# Side-chain changes in an antibody Fv against dTDP-4-dehydrorhamnose 3,5-epimerase

The target was bacterial dTDP-4-dehydrorhamnose 3,5-epimerase: MIKGVMLTPLSIVPVPEGDVLHAIRADSPGFRDFGEAYFSTVGHGRVKAWKRHRRMTLNIVVPVGEILFAIHDDREGSVSRGQTQSVILSRDNYRRLTVAPGLWMGFQGLEEGLNLLLNVADLMHDPAEADRLAPEAIAFDWETT

The starting Fv, with heavy (HC) and light (LC) chains each numbered sequentially, was: VH: QVQLQESGPGLVKPSETLSLTCTVSGFSVSDYALHWVRQAPGKGLEWLGVIWSSGRTYYNTPFTSRLTISVDTSKNQFSLKLSSVTAADTAVYYCARQDGPGGLHWGQGTLVTVSS VL: EIVLTQSPDFQSVTPKEKVTITCRASQSVDIFLHWYQQKPDQSPKLLIKHADTLESGIPSRFSGSGSGTDFTLTINSLEAEDAATYYCQQNQSRRWTFGQGTKLEIK

All structures and outcomes described here came from computation, and none was measured experimentally.

Trial 1. HC A33→H, in CDR-H1, gave a poorer predicted binder than the starting design, which remained the baseline. The alanine had rested against target D92 and hydrogen-bonded to it through its backbone. The variant could not be placed reliably, but a histidine ring may have been too bulky for so close an approach.

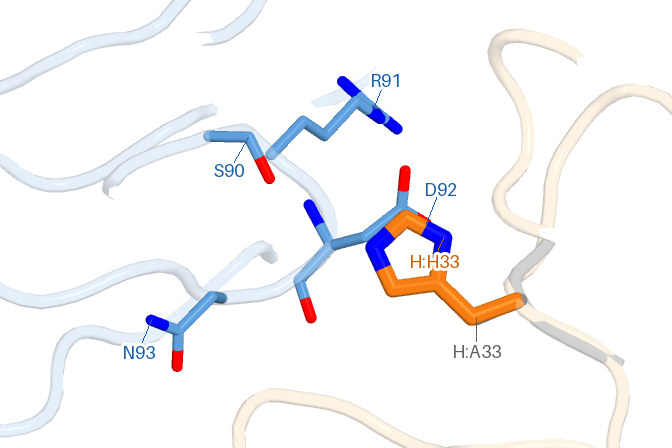
HC A33→H is overlaid on the earlier pose near target S90, R91, D92 and N93, with the old side chain gray, the new one orange and target residues blue. Throughout, dashed lines are the polar contacts of just the one model drawn; only those that persist from model to model count as bonds in the text.

Trial 2. With HC S53→Y, in CDR-H2, predicted affinity was lower, and serine stayed. It had hydrogen-bonded to target D92 through both backbone and hydroxyl, whereas the variant had no dependable pose. Tyrosine also carries a hydroxyl, but probably holds it too far from the backbone to grip the same carboxylate.

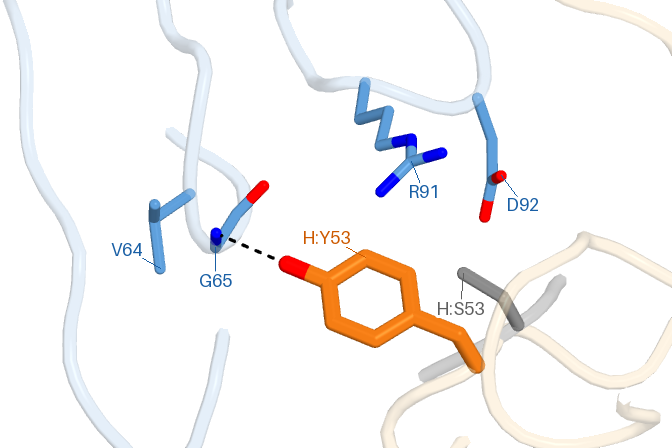
HC S53→Y is shown with target V64, G65, R91 and D92.

Trial 3. HC S54→D, in CDR-H2, sent computed binding down and was discarded. The serine had lain against target E66 and E111, hydrogen-bonding to E66. Although the new arrangement was uncertain, an aspartate beside these glutamates would plausibly be repelled.

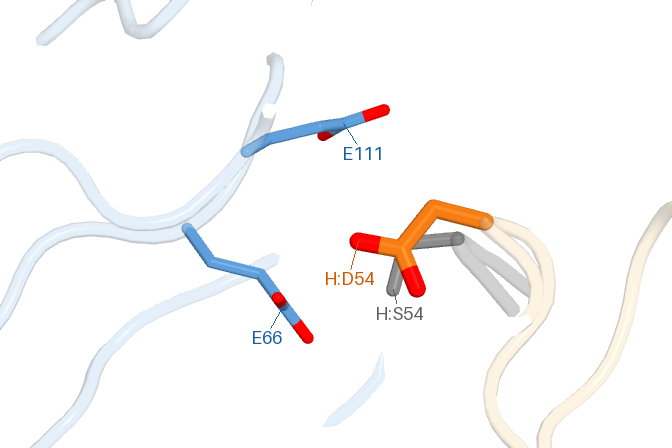
HC S54→D is overlaid on the earlier pose beside target E66 and E111.

Trial 4. HC Y58→F, in CDR-H2, left predicted affinity about the same, so the baseline kept tyrosine. That residue had only grazed target I88. Phenylalanine made no lasting contact, and HC W52 lost its packing against target S90. Neither that packing nor the tyrosine hydroxyl appeared to matter much at this stage.

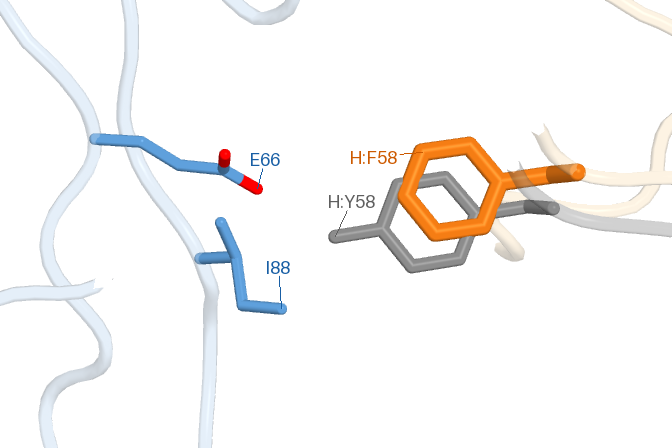
HC Y58→F is shown with target E66 and I88.

Trial 5. LC S93→N, in CDR-L3, produced a better predicted binder and became the baseline. Neither residue touched the target consistently. Elsewhere, HC S54 gained a hydrogen bond to target E111 and HC P101 gained packing against target Y94 and R95, while HC W52 lost contact with target E66, I88 and S90. The benefit therefore seemed indirect, perhaps arising from a shift in how the Fv sat on the target.

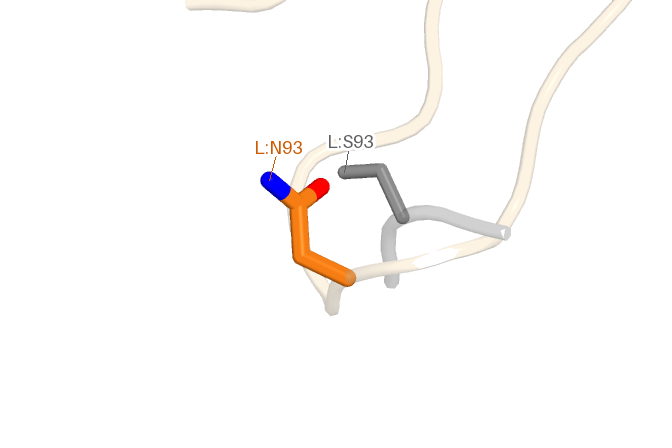
LC S93→N is shown with no target residue near enough to draw.

Trial 6. After HC S53→K, in CDR-H2, the modelled interface deteriorated sharply, and the baseline stood. Serine's hydrogen bonds to target D92 gave way to a complex that could not be modelled with confidence. Lysine might seem a natural partner for aspartate, but its charge apparently could not make up for losing a short, well-placed donor.

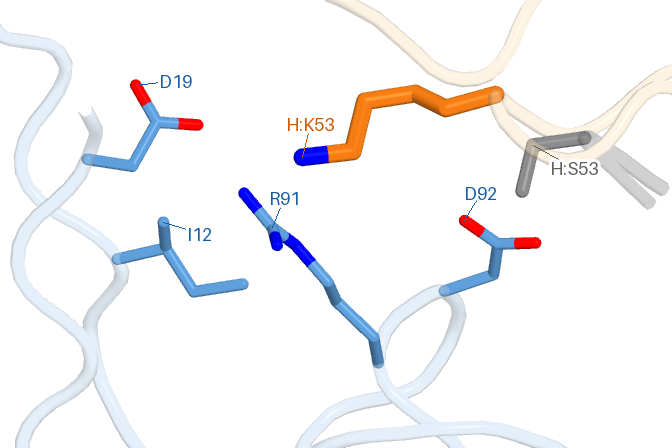
HC S53→K is shown with target I12, D19, R91 and D92.

Trial 7. LC H50→E, in CDR-L2, made a much poorer predicted binder and was dropped. The histidine had packed against target P9, and no reliable pose emerged with glutamate. A flat ring suits the nonpolar surface of proline, whereas a carboxylate there would probably shed water without finding a compensating partner.

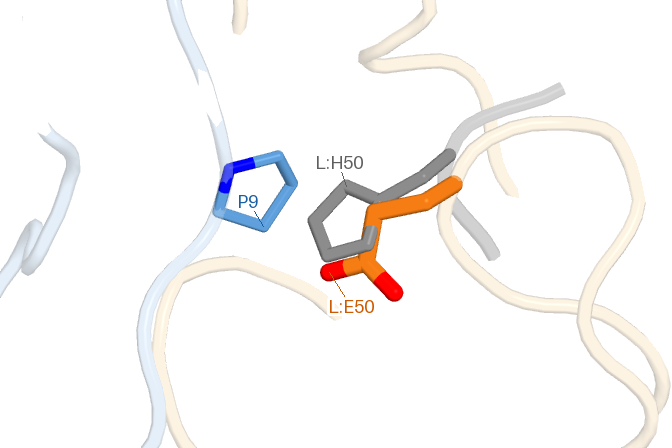
LC H50→E is shown with target P9.

Trial 8. With HC S53→R, in CDR-H2, computed binding went far down, and serine was again retained. The baseline's hydrogen bonds to target D92 were exchanged for an uncertain placement. Tyrosine, lysine and arginine differ chemically but are all much larger than serine, which suggested that this position needed a small side chain.

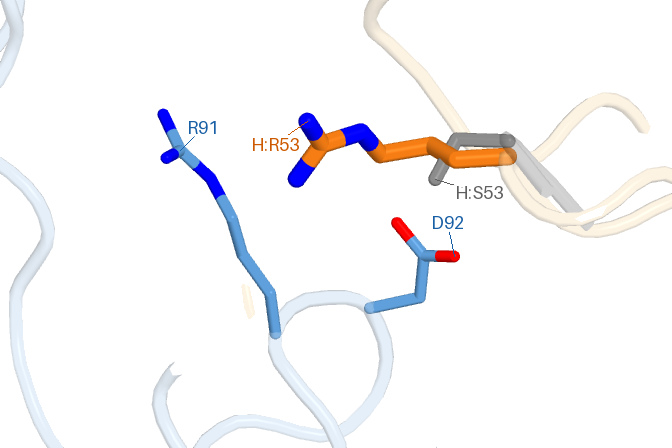
HC S53→R is shown with target R91 and D92.

Trial 9. HC W52→I, in CDR-H2, improved the modelled interface and joined LC N93 in the baseline. By then the tryptophan packed only against target D92, and isoleucine just brushed target E66, D92 and E111. HC P101 gained packing against target N93, while LC N91 lost its hydrogen bonds to target R95. The smaller side chain may have let neighbouring loops settle more comfortably, though the contacts alone did not explain the gain.

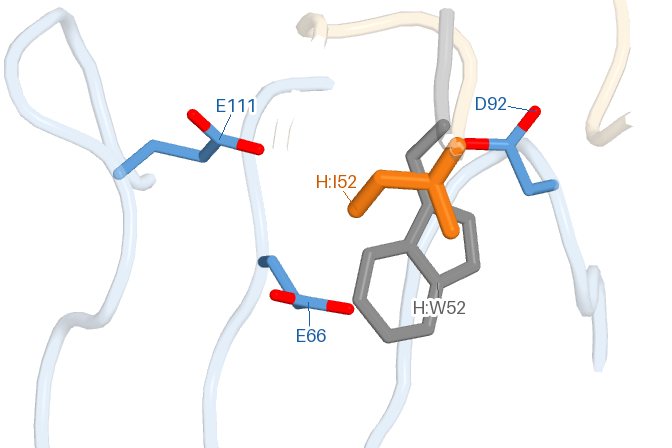
HC W52→I is shown with target E66, D92 and E111.

Trial 10. HC Q98→R, in CDR-H3, led to much lower predicted affinity and was not kept. Glutamine had hydrogen-bonded to the backbone of target D92, and the variant found no convincing pose. Arginine can also donate hydrogen bonds, but its greater length and charge may have fitted this site badly.

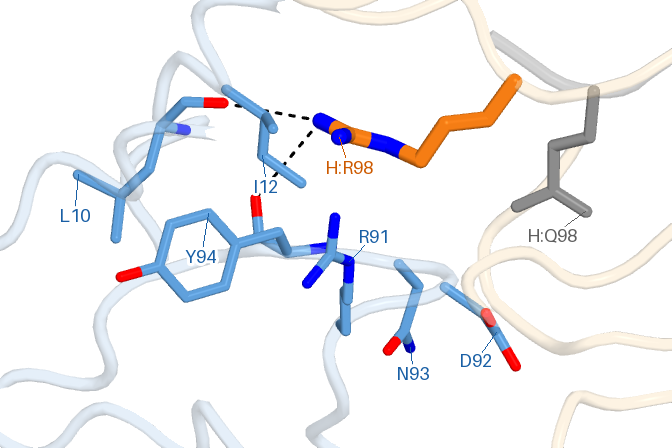
HC Q98→R is shown with target L10, I12, R91, D92, N93 and Y94.

Trial 11. LC D30→N, in CDR-L1, yielded a far poorer predicted binder, leaving the baseline unchanged. Aspartate had lain against target M1, and the variant could not be positioned with confidence. Because the two side chains are similar in size, the negative charge may have mattered, but the packing contact did not account for so large a loss.

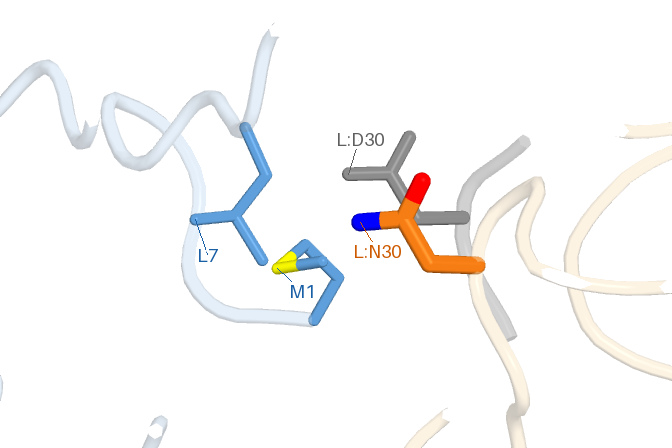
LC D30→N is shown with target M1 and L7.

Trial 12. After HC P101→W, in CDR-H3, computed binding went down steeply, and proline stayed. It had nestled among target P9, N93, Y94 and R95. No trustworthy pose was obtained with tryptophan, which probably overfilled this site and also removed proline's restraint on the loop backbone.

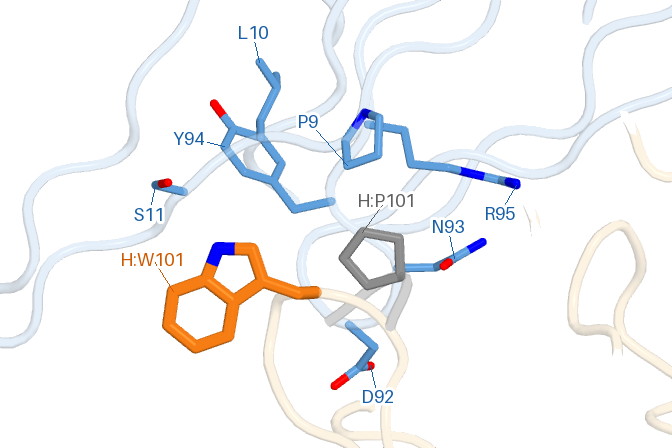
HC P101→W is overlaid on the earlier pose among target residues including P9, N93, Y94 and R95.

Trial 13. With HC Q98→I, in CDR-H3, the modelled interface deteriorated greatly, and the change was rejected. Isoleucine lost glutamine's hydrogen bond to the target D92 backbone and made no persistent contact. HC R56 lost its salt bridge to target E66, and HC P101 its packing against target N93 and Y94. HC I52 gained packing against target D92, and HC D31 gained a backbone hydrogen bond to target R91 but approached the like-charged target D19. Together with the arginine result, this suggested a need for glutamine's particular reach and neutral amide.

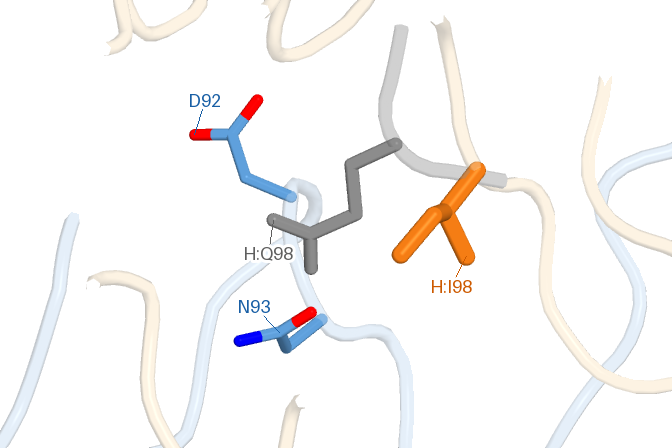
HC Q98→I is shown with target D92 and N93.

Trial 14. LC W96→L, in CDR-L3, gave higher predicted affinity and was carried into the baseline. Neither side chain kept contact with the target. However, HC R56 gained packing against target E111 and LC Q92 gained a backbone hydrogen bond to target R95, while HC P101 stopped packing against that arginine. Reducing bulk here may have allowed the surrounding loops to adjust.

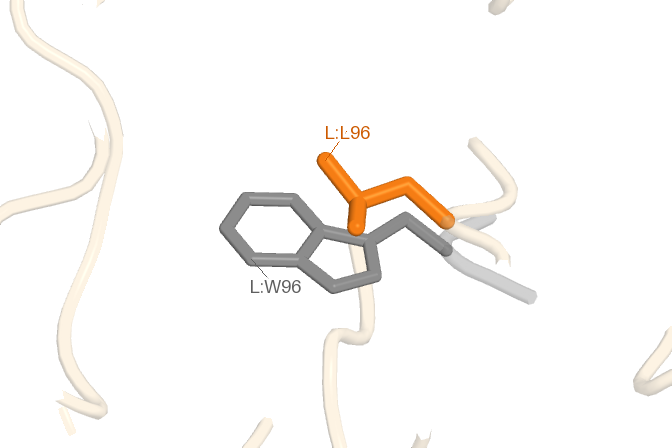
LC W96→L is shown with no target residue near enough to draw.

Trial 15. HC P101→T, in CDR-H3, resulted in a much poorer predicted binder and was set aside. Proline had packed against target P9, N93 and Y94, while the variant's placement was unresolved. Since compact threonine fared badly as well as tryptophan, size alone was an unlikely explanation. Proline's ring shape or backbone rigidity probably mattered.

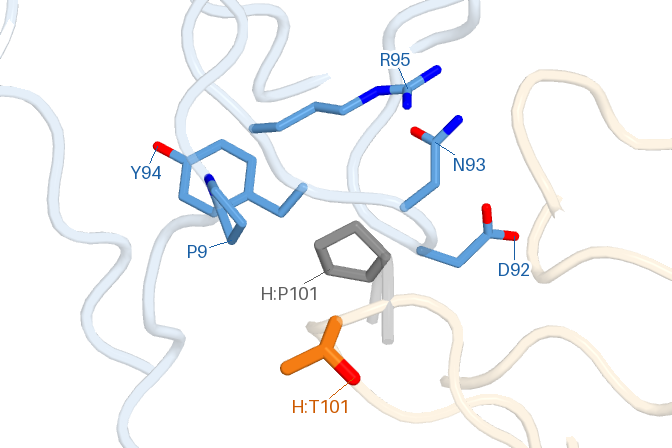
HC P101→T is overlaid on the earlier pose near target P9, D92, N93, Y94 and R95.

The best design combined LC S93→N, HC W52→I and LC W96→L, and was a far better predicted binder than the starting Fv, with a confidently modelled interface: VH: QVQLQESGPGLVKPSETLSLTCTVSGFSVSDYALHWVRQAPGKGLEWLGVIISSGRTYYNTPFTSRLTISVDTSKNQFSLKLSSVTAADTAVYYCARQDGPGGLHWGQGTLVTVSS VL: EIVLTQSPDFQSVTPKEKVTITCRASQSVDIFLHWYQQKPDQSPKLLIKHADTLESGIPSRFSGSGSGTDFTLTINSLEAEDAATYYCQQNQNRRLTFGQGTKLEIK

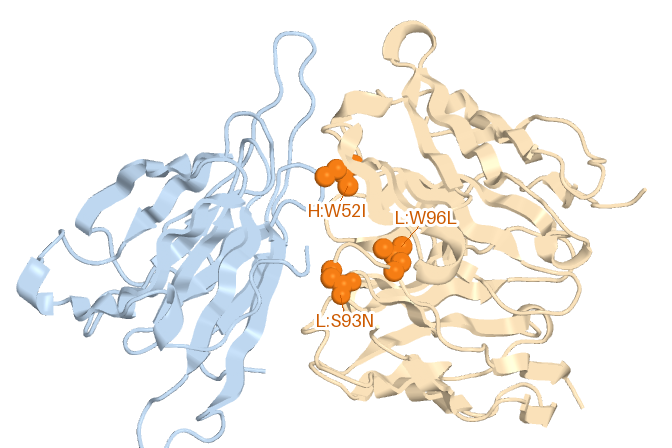
The final complex is shown with the target pale blue, the binder pale orange and the side chains that differ from the start as orange spheres.

At the target loop around D92, the predictions favored small or precisely fitting side chains. In the final model, HC S53 hydrogen-bonded to target D92, and HC P101 packed against target P9, N93 and Y94. Alanine at HC 33 and glutamine at HC 98 were also preferred to the replacements tried, although neither was among the final contacts.

The target's acidic surface was met by hydroxyls and positive charges. HC S54 hydrogen-bonded to target E111, and HC Y58 to target E66, although the tyrosine hydroxyl had earlier seemed dispensable. HC R56 formed a salt bridge with target E111, and LC R94 did so with target E66 and D92. Neither arginine was varied, so their value was inferred from contacts alone.

Near the target's N-terminus, the light chain supplied mostly packing. LC I31 and H50 lay against target P9, LC F32 against target L7 and R95, and LC S28 and D30 against target M1. LC Q92 added hydrogen bonds to target S86 and R95.

Overall, the predictions favored keeping these contacts, with asparagine at LC 93 and smaller aliphatic residues in place of tryptophan at HC 52 and LC 96, all positions that ended with little or no target contact. They disfavored bulk at HC 33 and HC 53, negative charge at HC 54 and LC 50, neutralizing LC D30, and replacing HC Q98 or HC P101.